The starting design is a 75-residue helical minibinder that lies with its first two helices against FdhD, a sulfur carrier protein from Pseudomonadota. The binding outcomes below are computational estimates from predicted structures, and neither has been measured.

Target: MKQMTAPTETPSSPAALQPPPRLPRLTGARAPLTQAVEVVNERGERETLHIPAERPLTVYVDRREIVTLMTLGAHPEWLVLGYLRNQRLVDSADEIESITVDWDVNAAAVATRSGIARIEERTARKVVTTGCGQGSVFGGLMDEVERIDLGPAQLTQAQLYGLVNAIRLQESTYKSAGSVHGCALFQGDRMQVFVEDVGRHNAIDTIAGWMWMQPGGPVPGGDKVFYTTGRLTSEMVIKSAQMGVPIVVSRSGMTQMGHAVARQLNLCAIGRSVHRRFVCYSGEDRIVWQPELAGQGGPASAAA

Starting binder: EFTVEEELDDLVSIVETMLEDDDDDIDDEDIKTIVKVLIEEFDEEQIEYFLRKIEKKSPKVAKKIVEVLIEFLKK

Backbone model:
């Protein structure tokens, strides 16, 4: 378990009469996130640089090889759980008994409690979509999109600026490498979790795993904002919606298919969020607009 | 609260992240967004510092940023 303390969620509901959610056992595997390399610059001079790690992680479910993920390796058990969630291979964390990561052999062993029906068939199919790495979403995509009903969550423009500042503070304090993607889940402008990986799809999957691993039960997406440094492709939009998150913010832009999907979902997609500039591609009714805050020097920092 | 250097380094980090998506190629609209921020928030010496940092990472992207910057300054 990471040493981050969750907000106090003391028993305040009938849930105190129910057994705690069964969470998978995780190894908590660790590995260095950067690697020192010797390079030669344009002047012919040798330098030592630190570059992000990139590790293969071959995932076995009940001894069957499923996928190899190329990852930074920051939260491998969350990444694996979130991958299974976002590929729709499991519907709940309690279907998984354990996730054992062993970096000596670059493997994750997933033990399920009852097996995954038709896993060979469900993991063999190819989906021709755009994206980097392991970001493909398998068949029935548009039918699945039609069934998603995102709730009425909103975000104020002040909160949008606040979450952007929280990301900047997080990165200025704790960026492990300059060439990785970051993702975070927010409630308003309060950061709940921040993760990094070499690919944007791994980062969102890691968040999806984190949401299922919380001791008080799965974190709901419906009152959250998902932040990514990566491009808003259709696959990123669909994953956010499948995690229940109605508002997505990116420092990058959006693809045509991402836009079409976001509009169909009525998902709020905010992109090109750099300092105080942004554009809203869809779902603008989910923003509580405060245009007087646009520009240099926004709201007083103490008032936030 | 961020220093000017921290603001510039933030923009460098944003460009770095964009490069990871596009194999050292950035969407023209992302370039325009960066240029607008540069013009609005920084002076010539600070923009030059930013450009030197980007050039070390990608001379191609630094060139694109300069081309767009020139177009904005001509207007």
């Amino acid at each position: 378990m990471k040493q981050m303390t969750a907000p106090t969620e003391t028993p305040s509901s009938p849930a105190a009469l129910q057994p705690p959610p069964r969470l998978p056992r995780l190894t908590g595997a660790r590995a260095p996130l950067t690697q020192a390399v010797e390079v030669v610059n344009e002047r012919g001079e040798r330098e030592t640089l630190h570059i992000p790690a990139e590790r293969p992680l071959t995932v076995y479910v009940d001894r069957r090889e499923i996928v190899t993920l190329m990852t930074l390796g920051a939260h491998p058990e969350w990444l694996v759980l979130g991958y299974l969630r976002n590929q729709r291979l499991v519907d709940s964390a309690d279907e998984i008994e354990s996730i054992t990561v062993d970096w000596d052999v670059n493997a994750a062993a997933v033990a399920t409690r009852s097996g995954i029906a038709r896993i060979e068939e469900r993991t063999a199919r190819k989906v021709v979509t755009t994206g980097c790495g392991q970001g493909s979403v398998f068949g029935g995509l548009m039918d699945e999109v039609e069934r998603i009903d995102l709730g009425p969550a909103q975000l104020t423009q002040a909160q949008l600026y606040g979450l952007v500042n929280a990301i900047r503070l997080q990165e200025s304090t704790y960026k492990s490498a300059g060439s990785v993607h970051g993702c975070a889940l927010f409630q308003g402008d309060r950061m709940q979790v921040f993760v990094e990986d070499v690919g944007r799809h791994n980062a969102i999957d890691t968040i999806a795993g984190w949401m299922w691993m919380q001791p008080g039960g799965p974190v709901p997406g419906g009152d959250k904002v998902f932040y990514t440094t990566g491009r808003l492709t259709s696959e990123m939009v669909i994953k956010s919606a499948q995690m229940g998150v109605p508002i997505v913010v990116s420092r990058s832009g959006m693809t045509q298919m991402g836009h079409a999907v976001a509009r169909q979902l009525n998902l709020c997609a905010i992109g090109r969020s750099v300092h105080r500039r942004f554009v809203c591609y869809s779902g603008e009714d989910r923003i509580v607009w405060q245009p007087e805050l646009a520009g240099q020097g926004g709201p007083a920092s103490a008032a936030a | 609260e961020f220093t000017v250097e921290e603001e510039l380094d933030d923009l460098v980090s944003i460009v770095e992240t964009m490069l990871e998506d596009d194999d050292d190629d950035i969407d023209d609209e992302d370039i325009k967004t960066i240029v607008k921020v540069l013009i609005e928030e920084f002076d010539e010496e600070q923009i030059e510092y930013f450009l030197r940092k980007i050039e070390k990472k990608s001379p191609k992207v630094a060139k694109k940023i300069v081309e767009v910057l020139i177009e904005f300054l001509k207007k």

The binder is acidic and faces an arginine-rich surface. Its helix 1 runs from the target's Arg168, past Arg251, to His181, Arg200 and Arg231, while helix 2 crosses the target loop carrying Arg272, Val274, His275 and Arg277. Mutations are always in the binder, and each mutant is made from and compared with the best design so far, which I'll call the template.

Start with L11F/E29R/D30E. Leu11 grazes the target's Val274 and His275, Glu29 rests on Arg272, and Asp30 forms a salt bridge with that same arginine. This is likely a far poorer binder than the template. There is no reliable pose to read contacts from. Putting an arginine beside the target's Arg272 is a plausible problem, but the three mutations can't be separated.

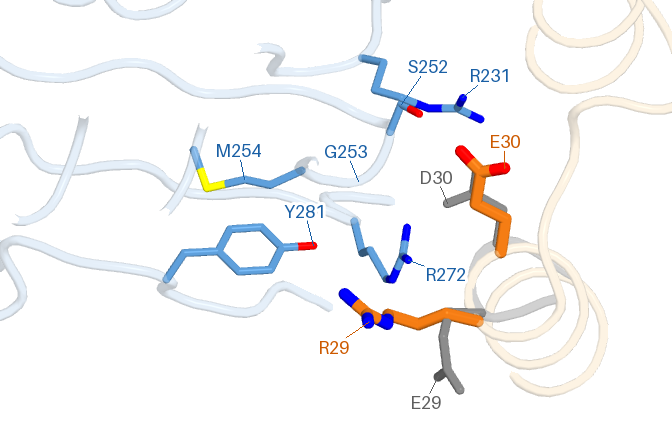
D30E and E29R near the target's Ser252 and Arg272, with the mutant laid onto the template's pose (old side chains gray, new ones orange, target residues blue). In every panel, a dashed line is a polar contact in that particular model; only those that persist from model to model count as bonds in the text.

In I14W/E40N/E41Q, Ile14 starts out against the target's Arg251 and Val274, Glu40 pairs with Arg277, and Glu41 hydrogen-bonds to His275. The mutant is predicted to bind more weakly than the template. Its placement is uncertain too. Tryptophan may be too bulky for the isoleucine's spot, and losing two negative charges near a basic loop could also hurt.

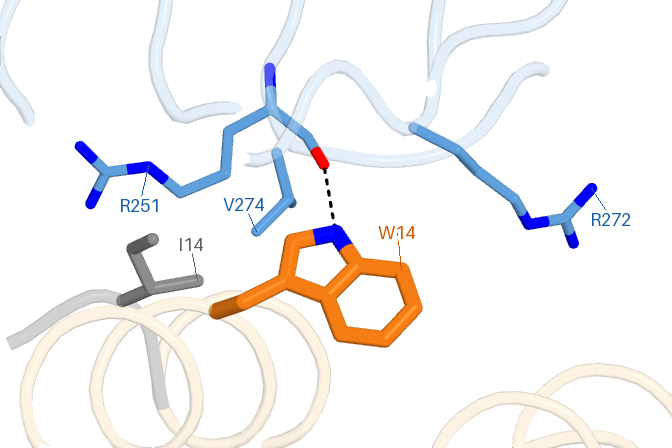
I14W with the target's Arg251, Arg272 and Val274.

E7D/D22Q/K36L changes Glu7, which pairs with the target's Arg168, Asp22, which pairs with Arg231, and Lys36, which lies against the like-charged Arg277. The binder bearing these is predicted to outperform the template, and replaces it. Asp7 keeps the salt bridge and adds contact with His275, Gln22 lies along Arg231 and hydrogen-bonds to Ser252, and Leu36 stays on Arg277. Relieving the repulsion at 36 probably helps, though the credit belongs to the set.

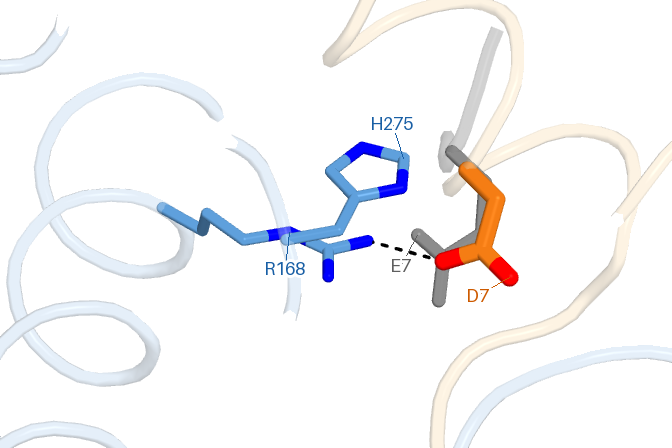
E7D beside the target's Arg168 and His275.

Next is F2L/D10Y/K57I. Phe2 touches the target's Asn165 and Arg168, and Lys57 has no lasting target contact. Asp10 bonds to Arg168 and His275 but sits close to the target's negative Glu171. This is likely a better binder, so it becomes the template. Leu2 rests on Arg168 and Leu169, Tyr10 packs against Arg168, Glu171 and His275, and Ile57 stays off the interface. My guess is that a broad, neutral ring suits this patch of mixed charges better than an acid, but the tyrosine isn't tested alone.

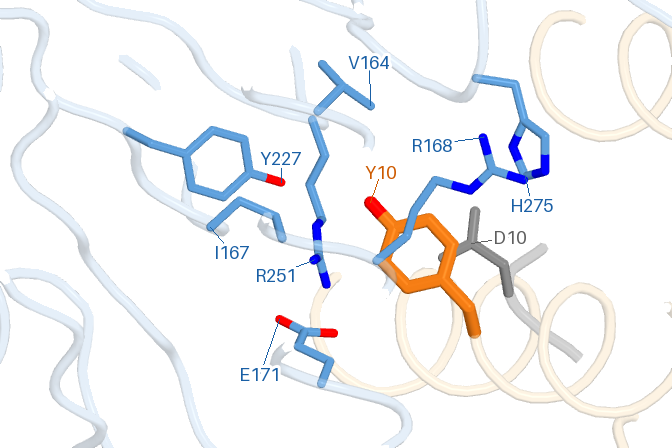
D10Y among the target's Ile167, Arg168, Glu171 and His275.

L36Q replaces only the leucine lying on the target's Arg277. The mutant is expected to bind about as strongly as the template, which stays. Gln36 keeps the packing and adds a hydrogen bond to the arginine. Apparently a greasy or a polar neutral side chain serves equally well here.

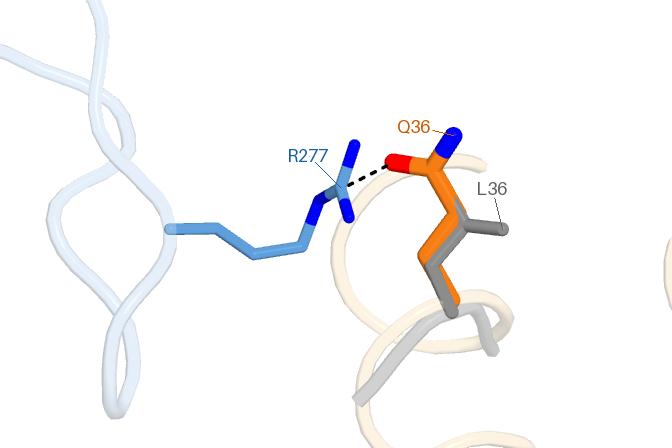
L36Q next to the target's Arg277.

Of the residues changed in V12A/T17N/I39L, only Thr17 has steady target contacts, touching Thr229 and hydrogen-bonding to Arg251. The modelled binder performs like the template, and the mutations are dropped. Asn17 keeps the Arg251 bond and reaches the backbone of Val180, while Ala12 and Leu39 remain out of contact. It looks like an even trade between small polar residues.

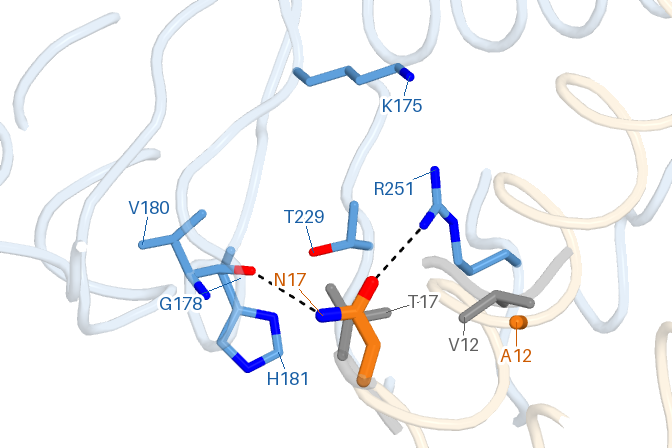
T17N and V12A, with the target's Val180, His181, Thr229 and Arg251.

D23G removes a side chain from the loop after helix 1, where Asp23 makes no consistent contact with the target. This is likely a better binder and is carried forward. Gly23 makes none either. Elsewhere, the binder's Asp30 gains a hydrogen bond to the target's Ser252, and a couple of other contacts fade. That doesn't really explain the gain, though glycine may ease the turn between the helices.

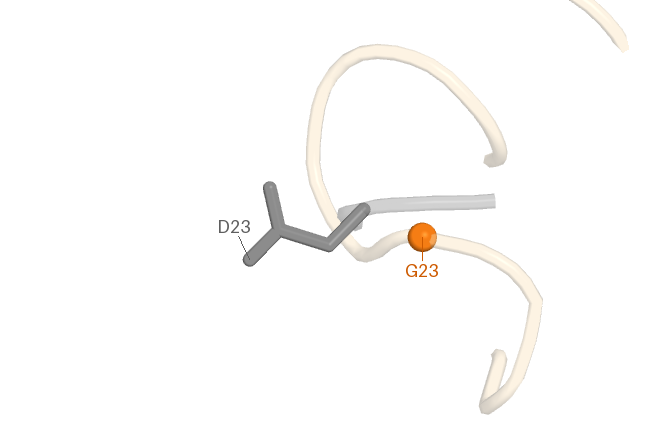
D23G, with no target residue near enough to draw.

Y10M/V37S/E41R alters Tyr10, on the target's Arg168, Glu171 and His275, Val37, on Val274 and His275, and Glu41, which by now only skims His275, Gly298 and Pro299. Predicted binding is much weaker than the template's. Met10 no longer reaches His275, Ser37 hardly meets the loop, and Arg41 brings positive charge close to Arg168. Thinner packing and repulsion could both contribute.

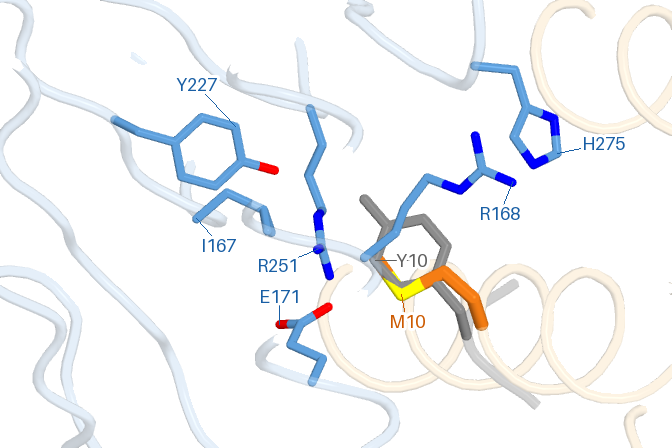
Y10M with the target's Arg168, Glu171 and His275.

Y10R/M18N/L36W changes the same tyrosine, along with Met18, which brushes the target's Arg251, and Leu36 on Arg277. This binder is predicted to fall far short of the template. Arg10 forms a salt bridge with Glu171 but lands near Arg168 and Arg251, and the binder's Asp7 and Leu11 lose His275. Asn18 just grazes Ser252, while Trp36 spreads from Arg277 onto Gly297 through Pro299. I suspect repulsion at 10, though a polar residue at 18 could also unsettle the binder's own packing.

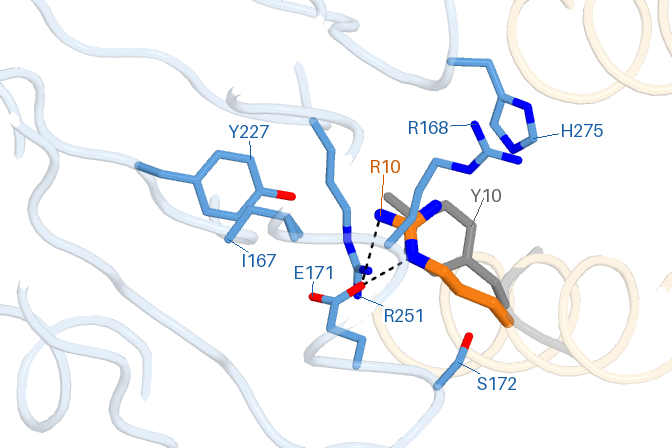
Y10R with the target's Arg168, Glu171 and Arg251.

For D7Y/E20P/E29G, Asp7 is bonded to the target's Arg168 and His275, Glu20 hydrogen-bonds to His181, and Glu29 lies on Arg272. The result is likely a poorer binder than the template. Tyr7 keeps the His275 bond and touches Arg168 and Pro299, but the salt bridge is gone. Pro20 rests on Ser179 and His181 without a hydrogen bond, and Gly29 scarcely reaches Arg272. Three acids have been lost against a basic surface, and proline and glycine both tend to weaken helices.

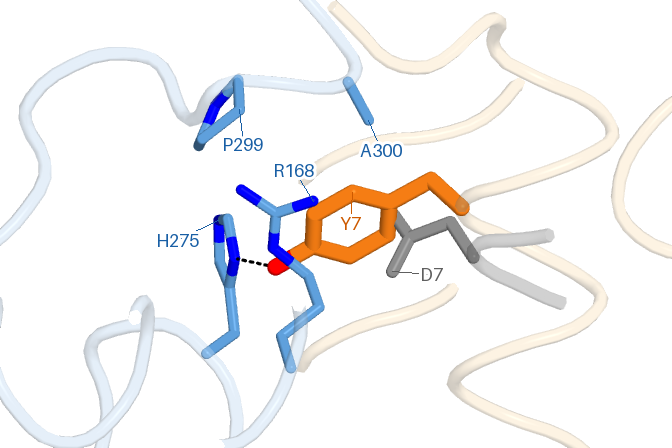
D7Y beside the target's Arg168, His275 and Pro299.

E16D shortens a glutamate that only brushes the target's Gly178 and Ser179. Predicted binding matches that of the template, which is kept. Asp16 hydrogen-bonds to Ser179, including its backbone. Such bonds may gain little if they simply replace bonds to water.

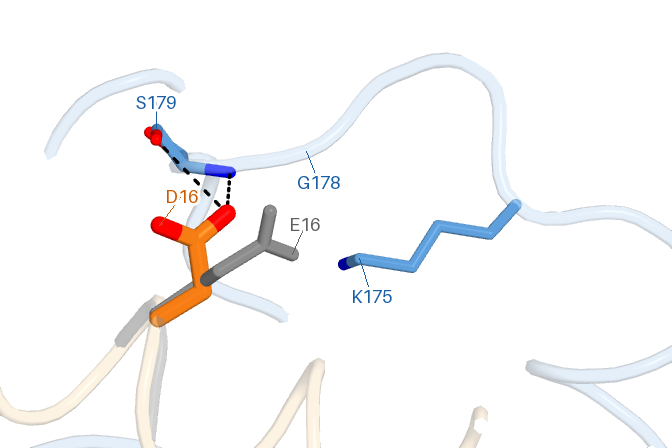
E16D near the target's Lys175, Gly178 and Ser179.

In E1Y/T33R/F42N, Thr33 sits against the target's Arg272 and Val274, while Glu1 and Phe42 make only glancing contact with Leu169 and His275, respectively. The binder bearing these is expected to underperform the template by a wide margin. No dependable pose emerges. A long, positive side chain at 33 could crowd and repel Arg272, or losing Phe42 could loosen the fold.

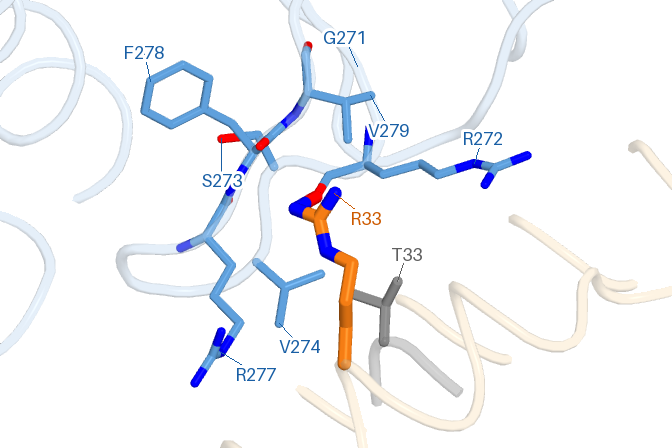
T33R with the target's Arg272, Val274 and Arg277.

D21H swaps an aspartate that forms a salt bridge with the target's Arg200 and hydrogen-bonds to His181 and the backbone of Arg231. This is likely a far poorer binder than the template. His21 holds only His181, the pose shifts, and even the binder's distant Asp7 and Leu11 lose packing on His275. As a single mutation, this is good evidence that the aspartate anchors the helix, presumably through its charge and compact shape.

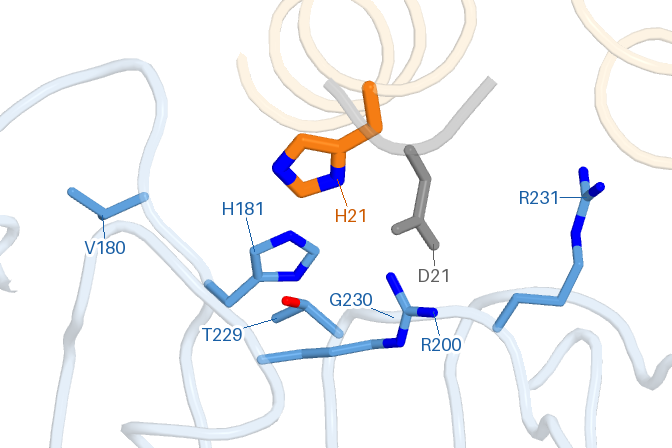
D21H among the target's His181, Arg200 and Arg231.

D30E/V35A/D43N lengthens Asp30, which bonds to the target's Ser252 and Arg272, and changes two residues without steady target contact. The mutant is predicted to bind more strongly and becomes the template. Glu30 gives up the salt bridge but packs on both partners, keeps the Ser252 bond and reaches the backbone of Gly253. The binder's Glu29 and Thr33 now bond to Arg272, Asp27 lets go of it, and Ala35 and Asn43 stay clear of the target. The extra reach may be what helps. It also suggests that D30E wasn't the main trouble in L11F/E29R/D30E, although the template has changed since.

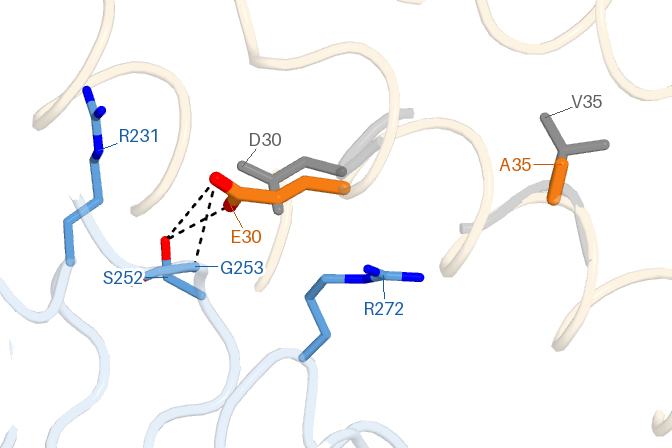
D30E and V35A, with the target's Ser252, Gly253 and Arg272.

E16D/T17N/I54V revisits Glu16, at the edge of the target's Gly178 and Ser179, and Thr17, now against His181 and bonded to Arg251. Ile54 is off the interface. The modelled binder performs about like the template and isn't kept. Asp16 again bonds to Ser179, Asn17 keeps the threonine's contacts and adds the Val180 backbone, and Val54 stays away. As before, added hydrogen bonds here bring no evident benefit.

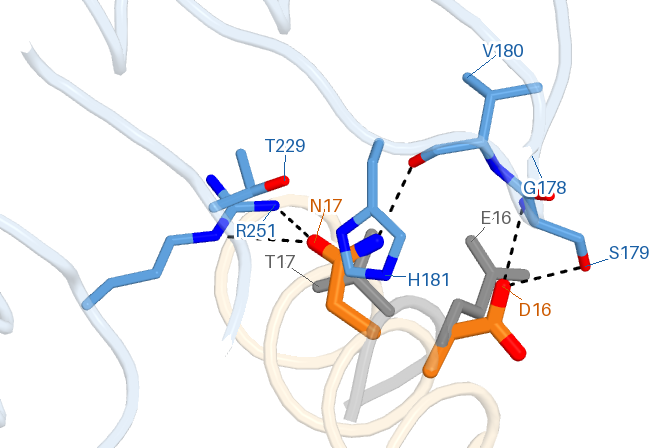
T17N and E16D with the target's Ser179, Val180, His181 and Arg251.

E16D/D24G/D27E combines that same lightly engaged Glu16 with two loop aspartates that have no stable target contact. This is likely a poorer binder, so the template stands. Asp16 bonds to the target's Ser179, Glu27 gains a salt bridge with Arg231, and Gly24 stays out of contact. However, the binder's Tyr10 loses Ile167 and Ser13 loses its bonds to Glu171 and Arg251. Since E16D alone was neutral earlier, I suspect the loop mutations, perhaps through too much flexibility.

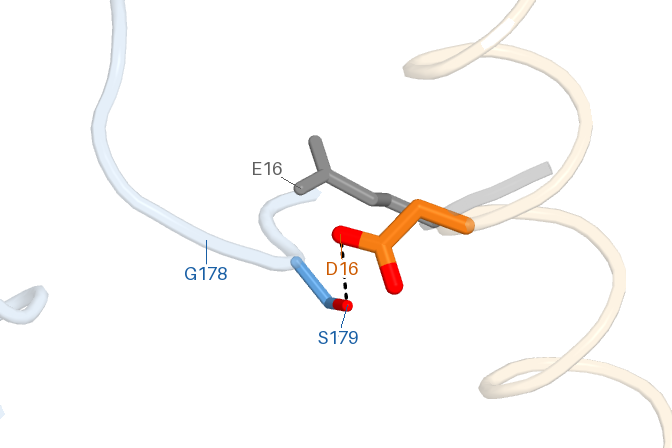
E16D beside the target's Gly178 and Ser179.

The best design overall is therefore the start plus F2L/E7D/D10Y/D22Q/D23G/D30E/V35A/K36L/D43N/K57I. It is predicted to bind far better than the start, with a confidently modelled interface.

Final binder: ELTVEEDLDYLVSIVETMLEDQGDDIDDEEIKTIALVLIEEFNEEQIEYFLRKIEKISPKVAKKIVEVLIEFLKK

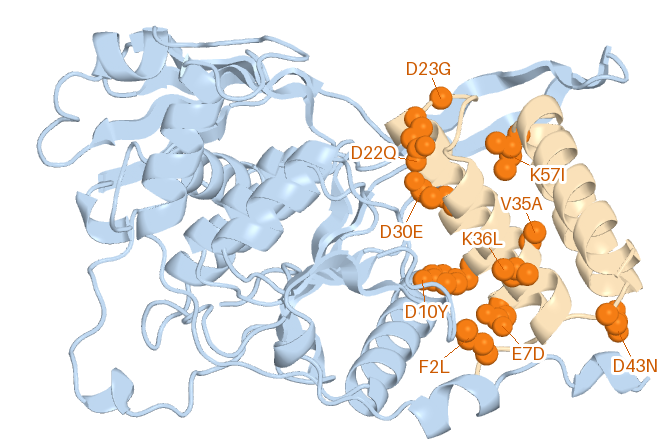
The final complex, with the target pale blue, the binder pale orange, and side chains that differ from the start as orange spheres.

For this target, the predictions favor well-placed acids with neutral packing between them. The clearest case is the binder's Asp21, facing the target's His181, Arg200 and Arg231. They also favor Asp7 at Arg168, Glu20 at His181, Glu29 and Glu30 around Arg272 and Ser252, and Glu40 at Arg277. For packing, they favor Tyr10 across Arg168, Glu171 and His275, with modestly sized Ile14, Thr33 and Val37 around Val274. Most of these preferences come from grouped mutations, so hold them loosely.

Glycine is favored at 23, while 16 takes either acid, 17 threonine or asparagine, and 36 leucine or glutamine. The models argue against replacing Asp21 with histidine and, less directly, against bulk at 14 or arginine at 10, 29, 33 or 41, near the target's own arginines. An extra hydrogen bond or salt bridge is not enough by itself to improve predicted binding.